# Fitting a minibinder to a helical face of a putative pterin-4-alpha-carbinolamine dehydratase

A binder at this site has to cover a surface of small and nonpolar side chains while accommodating the charges around it. The target, a putative pterin-4-alpha-carbinolamine dehydratase from Actinomycetes, presents helices bearing alanine, glycine and leucine, bordered by acidic residues and a run of arginines. An 84-residue minibinder meets them with its strands and loops.

Target sequence: MSKRTLLTEDEIAAGLAALPDWQREGGAIRRTAETADFRTAIRVVDQVAEAAEELDHHPDIDIRWRTLTFVLSTHSAGGLTGLDLTMAARIDRSLREA

Starting binder sequence: GEEEEEIEIEVYVSPPEVVFVKLEGGRSLPVVVDPDEETAEYNVELKRLNATVTRRAERIGTDENGRSIMRLTVRMRRRREEEQ

Predicted structure:
């Protein structure tokens, strides 16, 4: 199965079981997290940018001081794909390491 | 009755990836694999399939290139309606 193929509802449920900090929001998934300070938030964003460039798949990023919100969807597929799940896991890793 | 299927595979992962595990009947389930996890087990209810899936990921080693060797076990227990 291609990572760019639209996921069914059961496939989304299966993938999100391992991503408990992410919430389904229509055709997207969202995570909000706080870091220790603003400098840490920016460092996380930089790491996420590196992963996004490697996958050629980019989240929406909202930065409010030390609170980060990430939103993922695959517009070309009209919903969620394996790329969204992969990128979510990469974001989780960056937040865990911060 | 209930039907049960179990698939076990090994994958090499660094950094985190999604692996699609193919089940009987042509379905694929995305499994999020985190190479930093030693052992993780999750259960999920699949409403449209009327099934419960247990997904286990276990780090069993590291290869020569520093990738984690992950053993993924996906067990699906599916309830069928039987004619009576």

All structures and binding effects described here are predicted by computation, not measured in a laboratory. Each variant is made from, and compared with, the baseline, meaning the best design so far.

## The Pro16 loop and the neighboring strands

The first variant puts valine in place of Pro16, serine in place of Asp36, methionine in place of Leu46 and lysine in place of Arg48. In the baseline, Pro16 rests against target Ala89, Arg90 and Arg93, Asp36 pairs with target Arg93 and Arg96, and Leu46 and Arg48 meet target Asp10. The predicted verdict is greatly worsened binding. No reliable pose emerges, so the damage cannot be traced to one change.

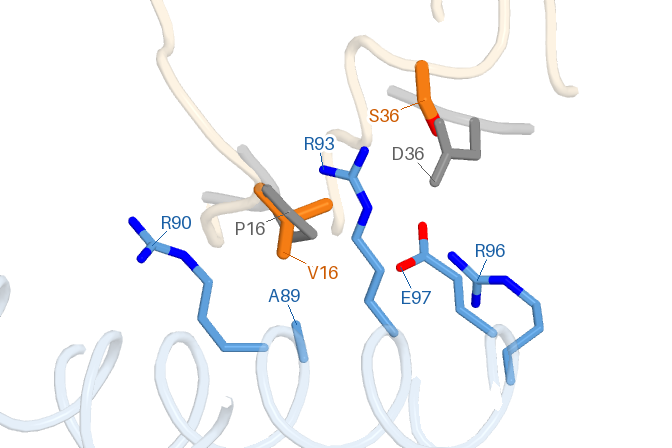
Valine in place of Pro16 and serine in place of Asp36 beside target Arg90, Arg93 and Arg96, with old side chains gray, new ones orange and target residues blue. Throughout, dashed lines are the polar contacts of just the one model drawn; the discussion ignores those that don't recur across predictions.

Next comes isoleucine in place of Val18, a strand residue lying on target Leu85 and Thr86. The computed outcome against the baseline is a large loss. Isoleucine touches target Gly82 and Leu85, while binder Phe20 loses Gly82 and binder Arg48 loses its backbone hydrogen bond to target Asp10. The extra carbon probably crowds a close fit.

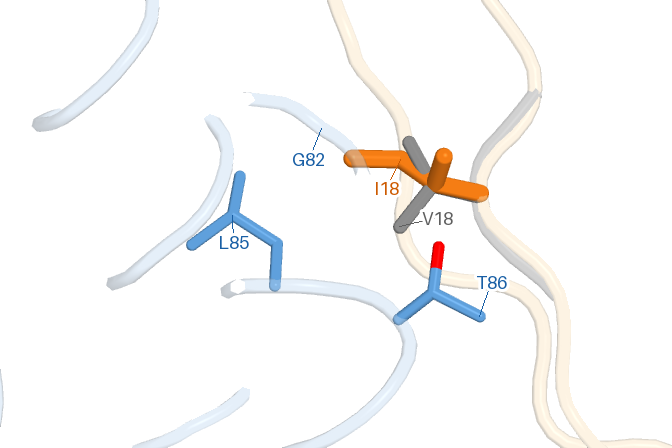
Isoleucine in place of Val18, with target Gly82, Leu85 and Thr86.

The same isoleucine is then combined with alanine in place of Phe20, glutamate in place of Pro30 and methionine in place of Tyr42. Phe20 covers target Met1, Leu7 and Gly82, Pro30 meets target Glu11 and Leu85, and Tyr42 lies on target Ala17 and Ala18. This variant gives a steep fall in predicted affinity. Its placement is uncertain, though removing an aromatic ring and bringing an acid near target Glu11 could both hurt.

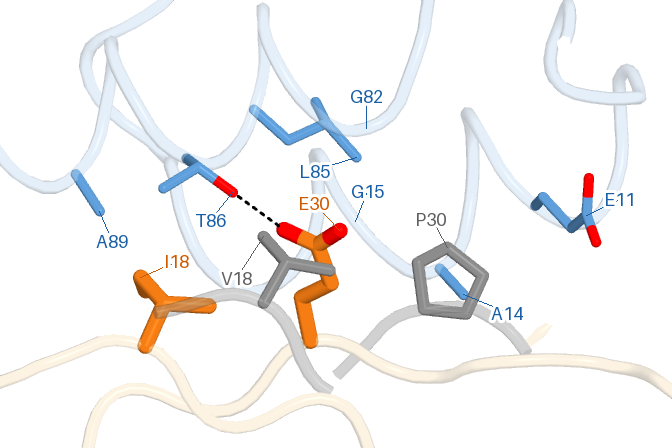
Glutamate in place of Pro30 and isoleucine in place of Val18, with target Glu11, Leu85 and Thr86.

Proline in place of Val18 alters the same contact with target Leu85 and Thr86. As a variant of the baseline, it is predicted to be a much weaker binder. Proline keeps those partners, but binder Pro16 stops packing against target Arg90 and binder Phe20 leaves target Gly82. Proline restricts the backbone and lacks an amide hydrogen, so it may distort this strand.

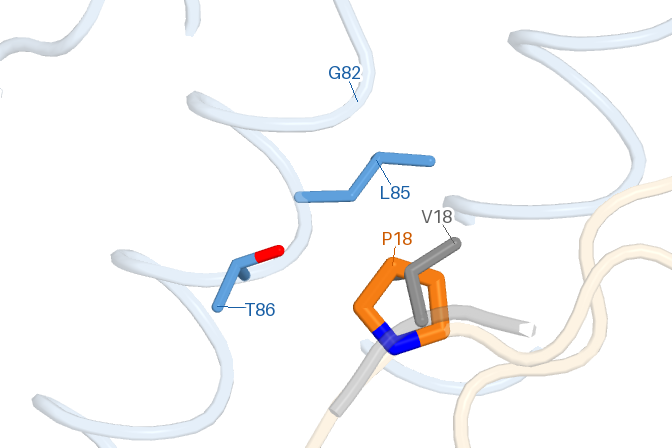
Proline in place of Val18, with target Gly82, Leu85 and Thr86.

Another variant has valine in place of Pro16, alanine in place of Val32, histidine in place of Arg48 and tyrosine in place of Leu49. Pro16 sits by target Arg90, Val32 covers target Gly15, Ala18 and Leu19, and the other two make backbone hydrogen bonds to target Asp10. The variant is dropped, with far poorer modelled binding. There is no dependable pose to explain why.

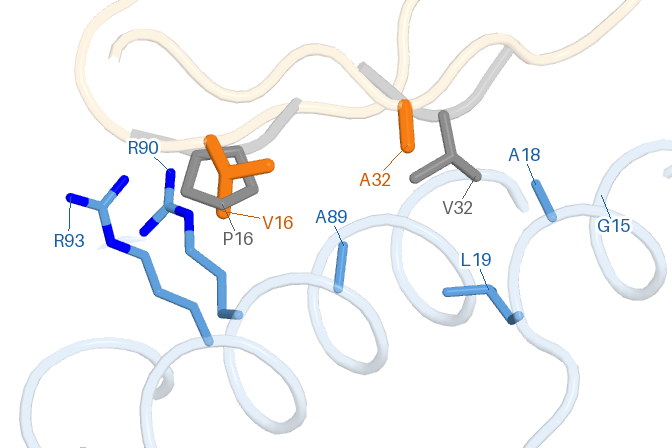
Valine in place of Pro16 and alanine in place of Val32, with target Gly15, Leu19, Ala89 and Arg90.

Phenylalanine in place of Pro16 comes with arginine in place of Asp34, methionine in place of Glu45 and arginine in place of Leu46. Pro16 and Leu46 touch target Arg90 and Asp10 respectively, Asp34 forms a salt bridge with target Arg96, and Glu45 has no steady partner. Binding here is computed to be far weaker than the baseline's. The pose is unresolved, although an arginine facing target Arg96 would plausibly turn attraction into repulsion.

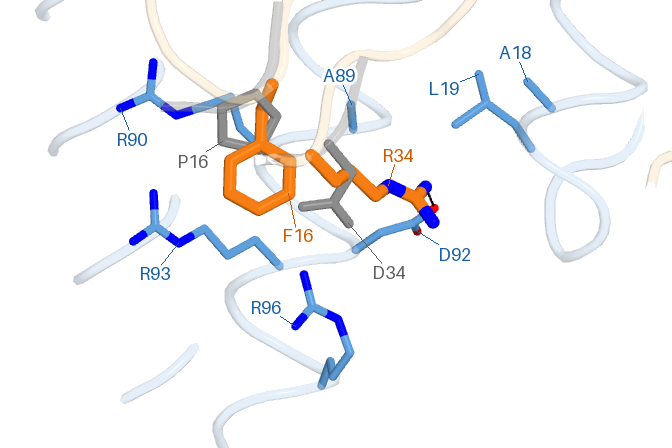
Phenylalanine in place of Pro16 and arginine in place of Asp34, with target Arg90, Arg93 and Arg96.

## The sheet over the alanine-rich helix

The next variant has methionine in place of Tyr42, alanine in place of Val44, phenylalanine in place of Leu46 and asparagine in place of Leu49. The original residues follow the target helix from Ala18 and Ala17 past Ala14 and Ala13 to Asp10. The modelled verdict is much worse binding. Binder Phe46 reaches target Asp10 and Ala14, but Ala44 only grazes the helix, and binder Lys47, Arg48 and Asn49 no longer hydrogen-bond to Asp10. Redistributing bulk along the strand may unseat the adjoining loop.

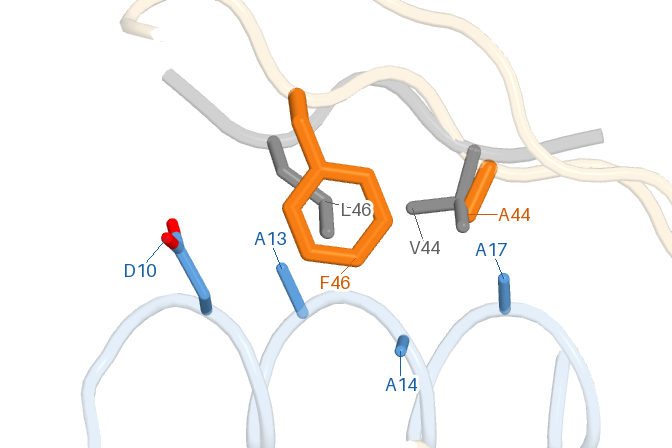
Phenylalanine in place of Leu46 and alanine in place of Val44, with target Asp10, Ala13, Ala14 and Ala17.

A more scattered set puts alanine in place of Pro16, leucine in place of Phe20, tyrosine in place of Asp34 and isoleucine in place of Val44. Their baseline partners on the target include Arg90, Leu7, Arg96 and Ala13, respectively. The predicted binding outcome is a heavy loss. With no trustworthy pose, the cause stays open.

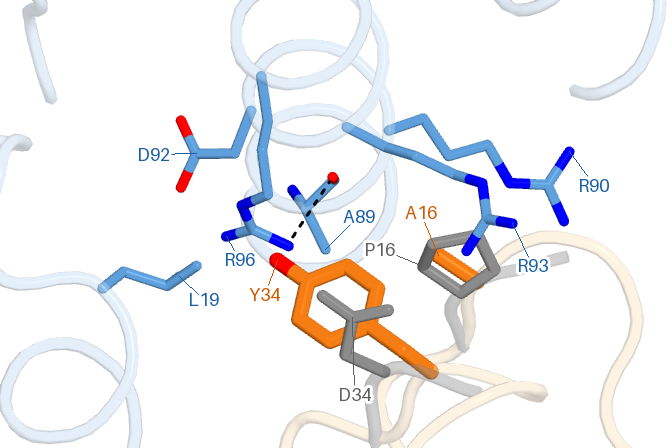
Alanine in place of Pro16 and tyrosine in place of Asp34, with target Ala89, Arg90, Arg93 and Arg96.

Tyrosine in place of Arg55 changes a strand position that has no steady contact with the target. This variant yields a gain in predicted affinity and becomes the baseline. The tyrosine only brushes target Ala14, so contacts explain little. It may extend the nonpolar surface, or the benefit may come from removing the arginine.

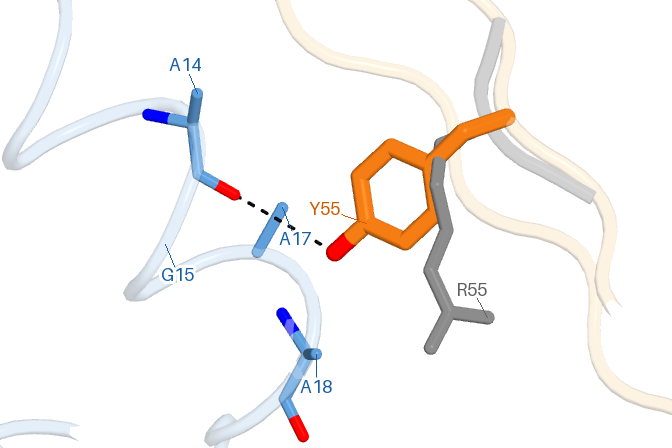
Tyrosine in place of Arg55, with target Ala14, Gly15, Ala17 and Ala18.

With Tyr55 carried forward, a variant takes glutamine in place of Pro15, methionine in place of Tyr42, glycine in place of Leu46 and glutamine in place of Leu49. On the target, Pro15 touches Arg90, Tyr42 covers Ala17 and Ala18, Leu46 spans Asp10 and Ala14, and Leu49 bonds to Asp10. The variant is expected to be a far weaker binder. Gln15 hydrogen-bonds to target Glu54 and Arg90, and Met42 keeps the alanine contacts, but Gly46 loses touch and Gln49 scarcely reaches Asp10. Stripping the side chain from position 46 is a plausible contributor.

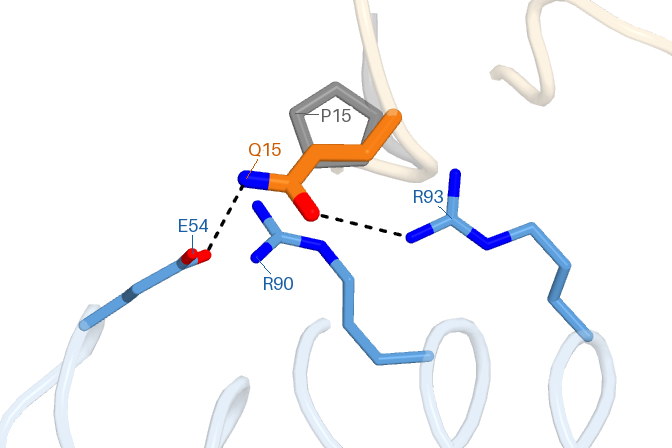
Glutamine in place of Pro15, with target Glu54, Arg90 and Arg93.

Arginine in place of Pro30 puts a long cation where a compact ring meets target Glu11 and Leu85. The variant is dropped, as computed binding is far worse. No convincing pose is found. Despite the nearby glutamate, there is probably too little room for arginine and too little water to solvate it.

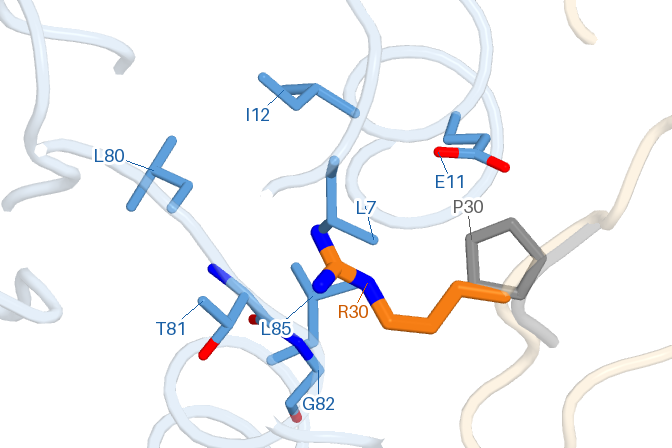
Arginine in place of Pro30, laid onto the baseline's pose, with target Leu7, Glu11, Ile12 and Leu85.

Valine in place of Tyr42 shrinks the side chain over target Ala17 and Ala18. Its modelled binding is on par with the baseline's. Valine covers the same alanines, suggesting that modest nonpolar contact is enough here.

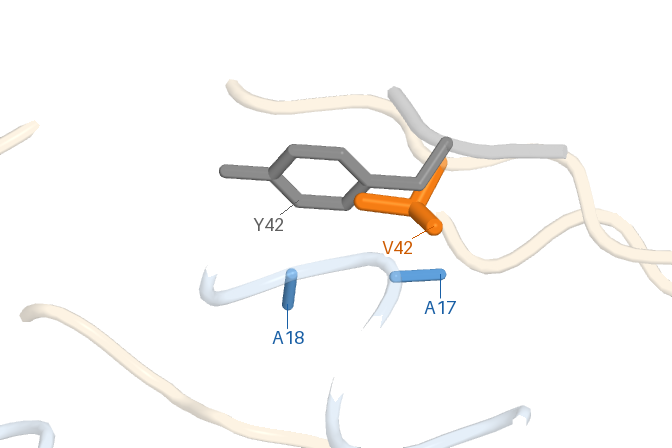
Valine in place of Tyr42, with target Ala17 and Ala18.

Tyr42 stays, and the next variant has alanine in place of Pro30, isoleucine in place of both Val32 and Leu46, and glycine in place of Arg48. Pro30 meets target Glu11 and Leu85, Val32 covers target Gly15, Ala18 and Leu19, and the others flank target Asp10. The verdict is steady predicted binding, and the baseline stands. Ala30 makes a backbone-to-backbone hydrogen bond with target Gly15, Ile32 reaches target Ala89 and Ile46 adds target Ala13. These may offset the hydrogen bonds to Asp10 that binder Lys47 and Leu49 lose.

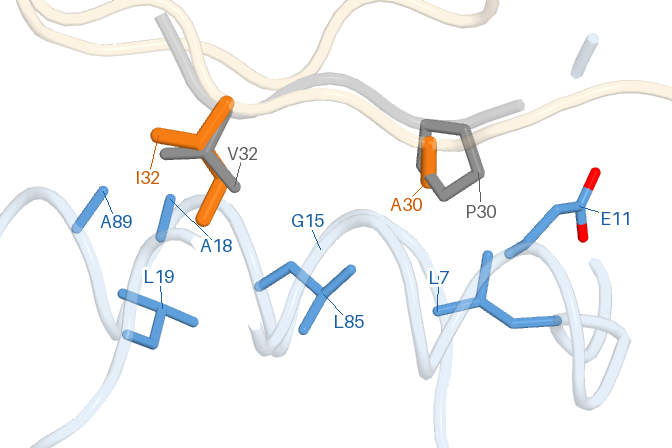
Isoleucine in place of Val32 and alanine in place of Pro30, with target Glu11, Gly15, Leu19 and Ala89.

## The Thr86 contact and the charged edges

Alanine in place of Val18 is joined by arginine in place of Glu45, proline in place of Lys47 and aspartate in place of Glu81. Val18 lies on target Leu85 and Thr86, Lys47 has a backbone hydrogen bond to target Asp10, and neither glutamate has a steady partner. The computed outcome is a gain in binding, and all four changes enter the baseline.

Binder Ala18 keeps target Leu85 and gains a backbone hydrogen bond to Thr86, while Pro47 settles against target Glu9 and Asp10. Arg45 skims target Ala13, Asp81 has no lasting contact, and binder Asp36 loses its salt bridge to target Arg93. A closer approach at position 18 and a stiffer loop at 47 could both help, but neither is tested alone.

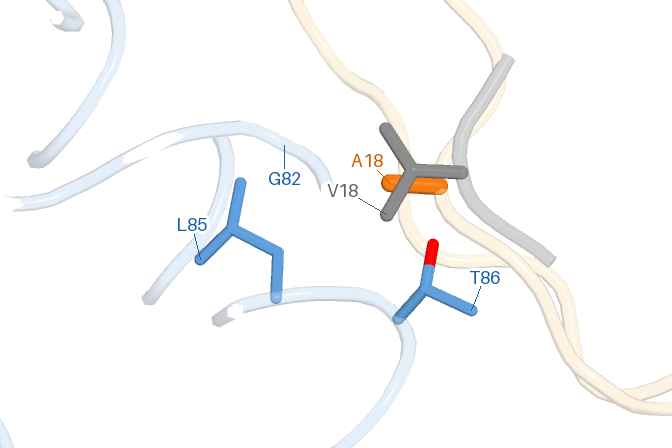
Alanine in place of Val18, with target Gly82, Leu85 and Thr86.

Glutamate in place of Pro15 brings an acid to a position resting on target Arg90. The result is parity in predicted affinity, and the change is not kept. Glu15 forms a salt bridge with Arg90, and binder Asp36 regains target Arg93. However, Glu15 also lies near target Glu54, whose repulsion may cancel the benefit.

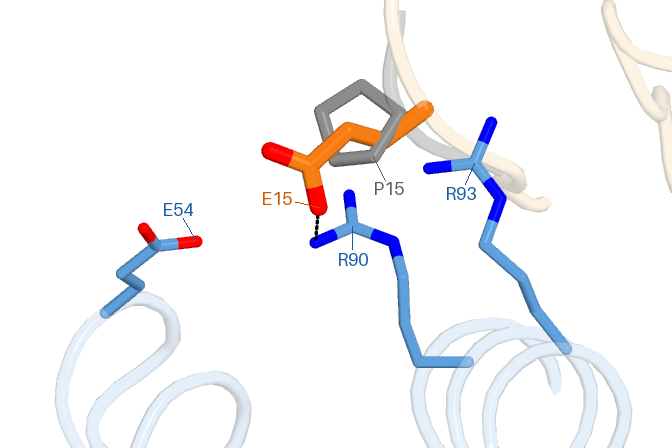
Glutamate in place of Pro15, with target Glu54, Arg90 and Arg93.

Another variant has tyrosine in place of both Pro15 and Glu17, valine in place of Tyr42 and asparagine in place of Leu49. Pro15 meets target Arg90, Glu17 lightly touches target Thr86 and Arg90, Tyr42 covers target Ala17 and Ala18, and Leu49 holds target Asp10. Relative to the baseline, it is modelled as a much weaker binder. The binder shifts position, and none of the new residues makes steady contact. Since Val42 was tolerated alone on an earlier baseline, the other changes or their combination are likelier causes.

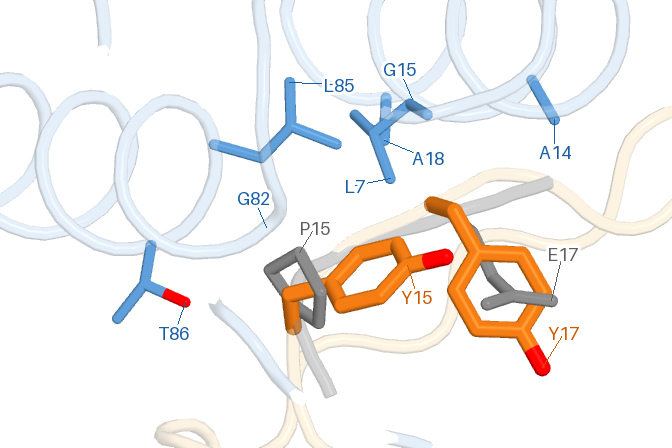
Tyrosine in place of Pro15 and Glu17, with the old binder laid onto the new pose near target Leu7, Ala14, Leu85 and Thr86.

Alanine in place of Pro15 comes with histidine in place of Asp34, serine in place of Asp36 and aspartate in place of Tyr55. On the target, Pro15 touches Arg90, Asp34 pairs with Arg96, Asp36 sits near the like charge of Glu97, and Tyr55 now rests on Ala14. The variant shows no real gain or loss in computed binding and is set aside. Ala15 keeps target Arg90, His34 meets target Ala89, and Ser36 and Asp55 make only glancing contacts. Binder Pro30 and Val44 pick up target Ala14, which, along with relief of the repulsion from Glu97, may compensate for the lost ring and salt bridge.

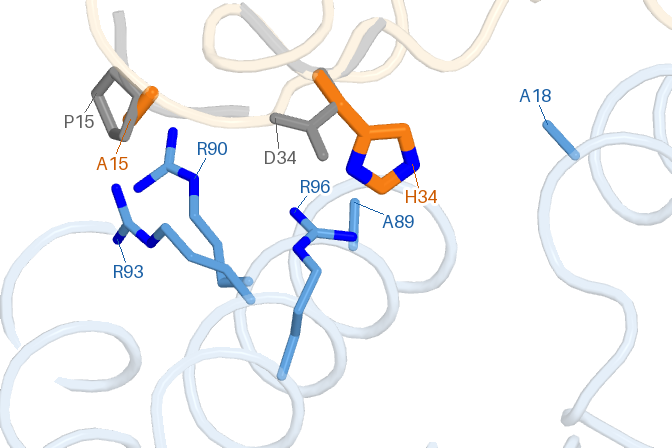
Histidine in place of Asp34 and alanine in place of Pro15, with target Ala89, Arg90 and Arg96.

A further variant puts threonine in place of Glu17, glutamine in place of Arg45, lysine in place of Leu46 and methionine in place of Arg48. The first two old residues touch the target only lightly, while Leu46 spans target Asp10 and Ala14 and Arg48 lies against target Glu9 and Asp10. Its binding is predicted to be far weaker than the baseline's. Lys46 forms a salt bridge with Asp10 but leaves Ala14, Met48 has no steady contact, and binder Pro47 loses Glu9. The new ion pair apparently cannot make up for the lost packing.

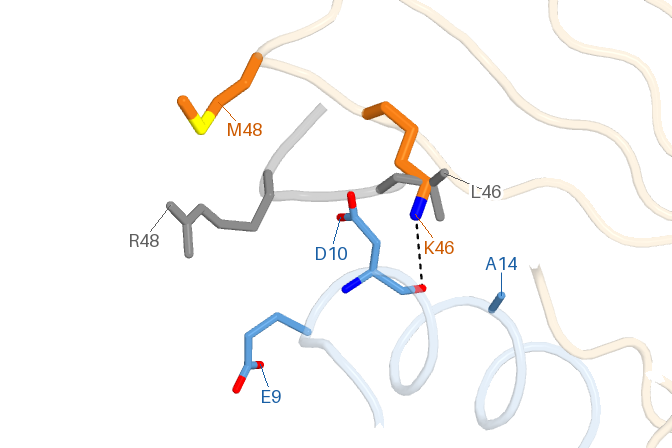
Lysine in place of Leu46 and methionine in place of Arg48, with target Glu9, Asp10 and Ala14.

## The whole interface

The best design carries alanine in place of Val18, arginine in place of Glu45, proline in place of Lys47, tyrosine in place of Arg55 and aspartate in place of Glu81. It is predicted to bind far better than the start, with a confidently modelled interface.

Final binder sequence: GEEEEEIEIEVYVSPPEAVFVKLEGGRSLPVVVDPDEETAEYNVRLPRLNATVTYRAERIGTDENGRSIMRLTVRMRRRRDEEQ

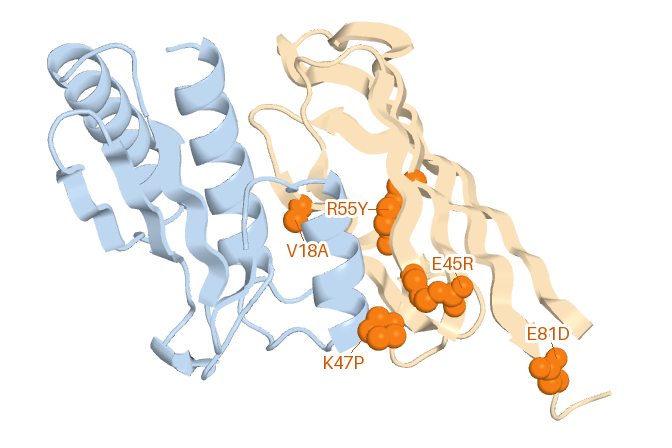
The final complex, with the target pale blue, the binder pale orange and side chains that differ from the start as orange spheres.

The predictions favor a close-fitting, largely nonpolar binder face. Pro16 lies against target Ala89, Arg90 and Arg93, and Phe20 covers target Met1, Leu7 and Gly82. Every variant replacing either fares badly, though always alongside other changes. Near target Leu85, compact side chains are favored: alanine at binder position 18 and proline, or possibly alanine, at 30. Medium aliphatic residues at binder positions 32, 44 and 46 suit the alanine-rich helix, and the Pro47 to Leu49 loop holds target Asp10 through packing and backbone hydrogen bonds.

The edges allow more freedom. Binder position 42 accepts tyrosine or valine, and 15 accepts proline or glutamate. Tyrosine is favored over arginine at 55, although neither its ring nor the Asp34 salt bridge appears indispensable. The predictions argue against isoleucine or proline at 18, arginine at 30, and giving up packing around position 46 in exchange for polar contacts.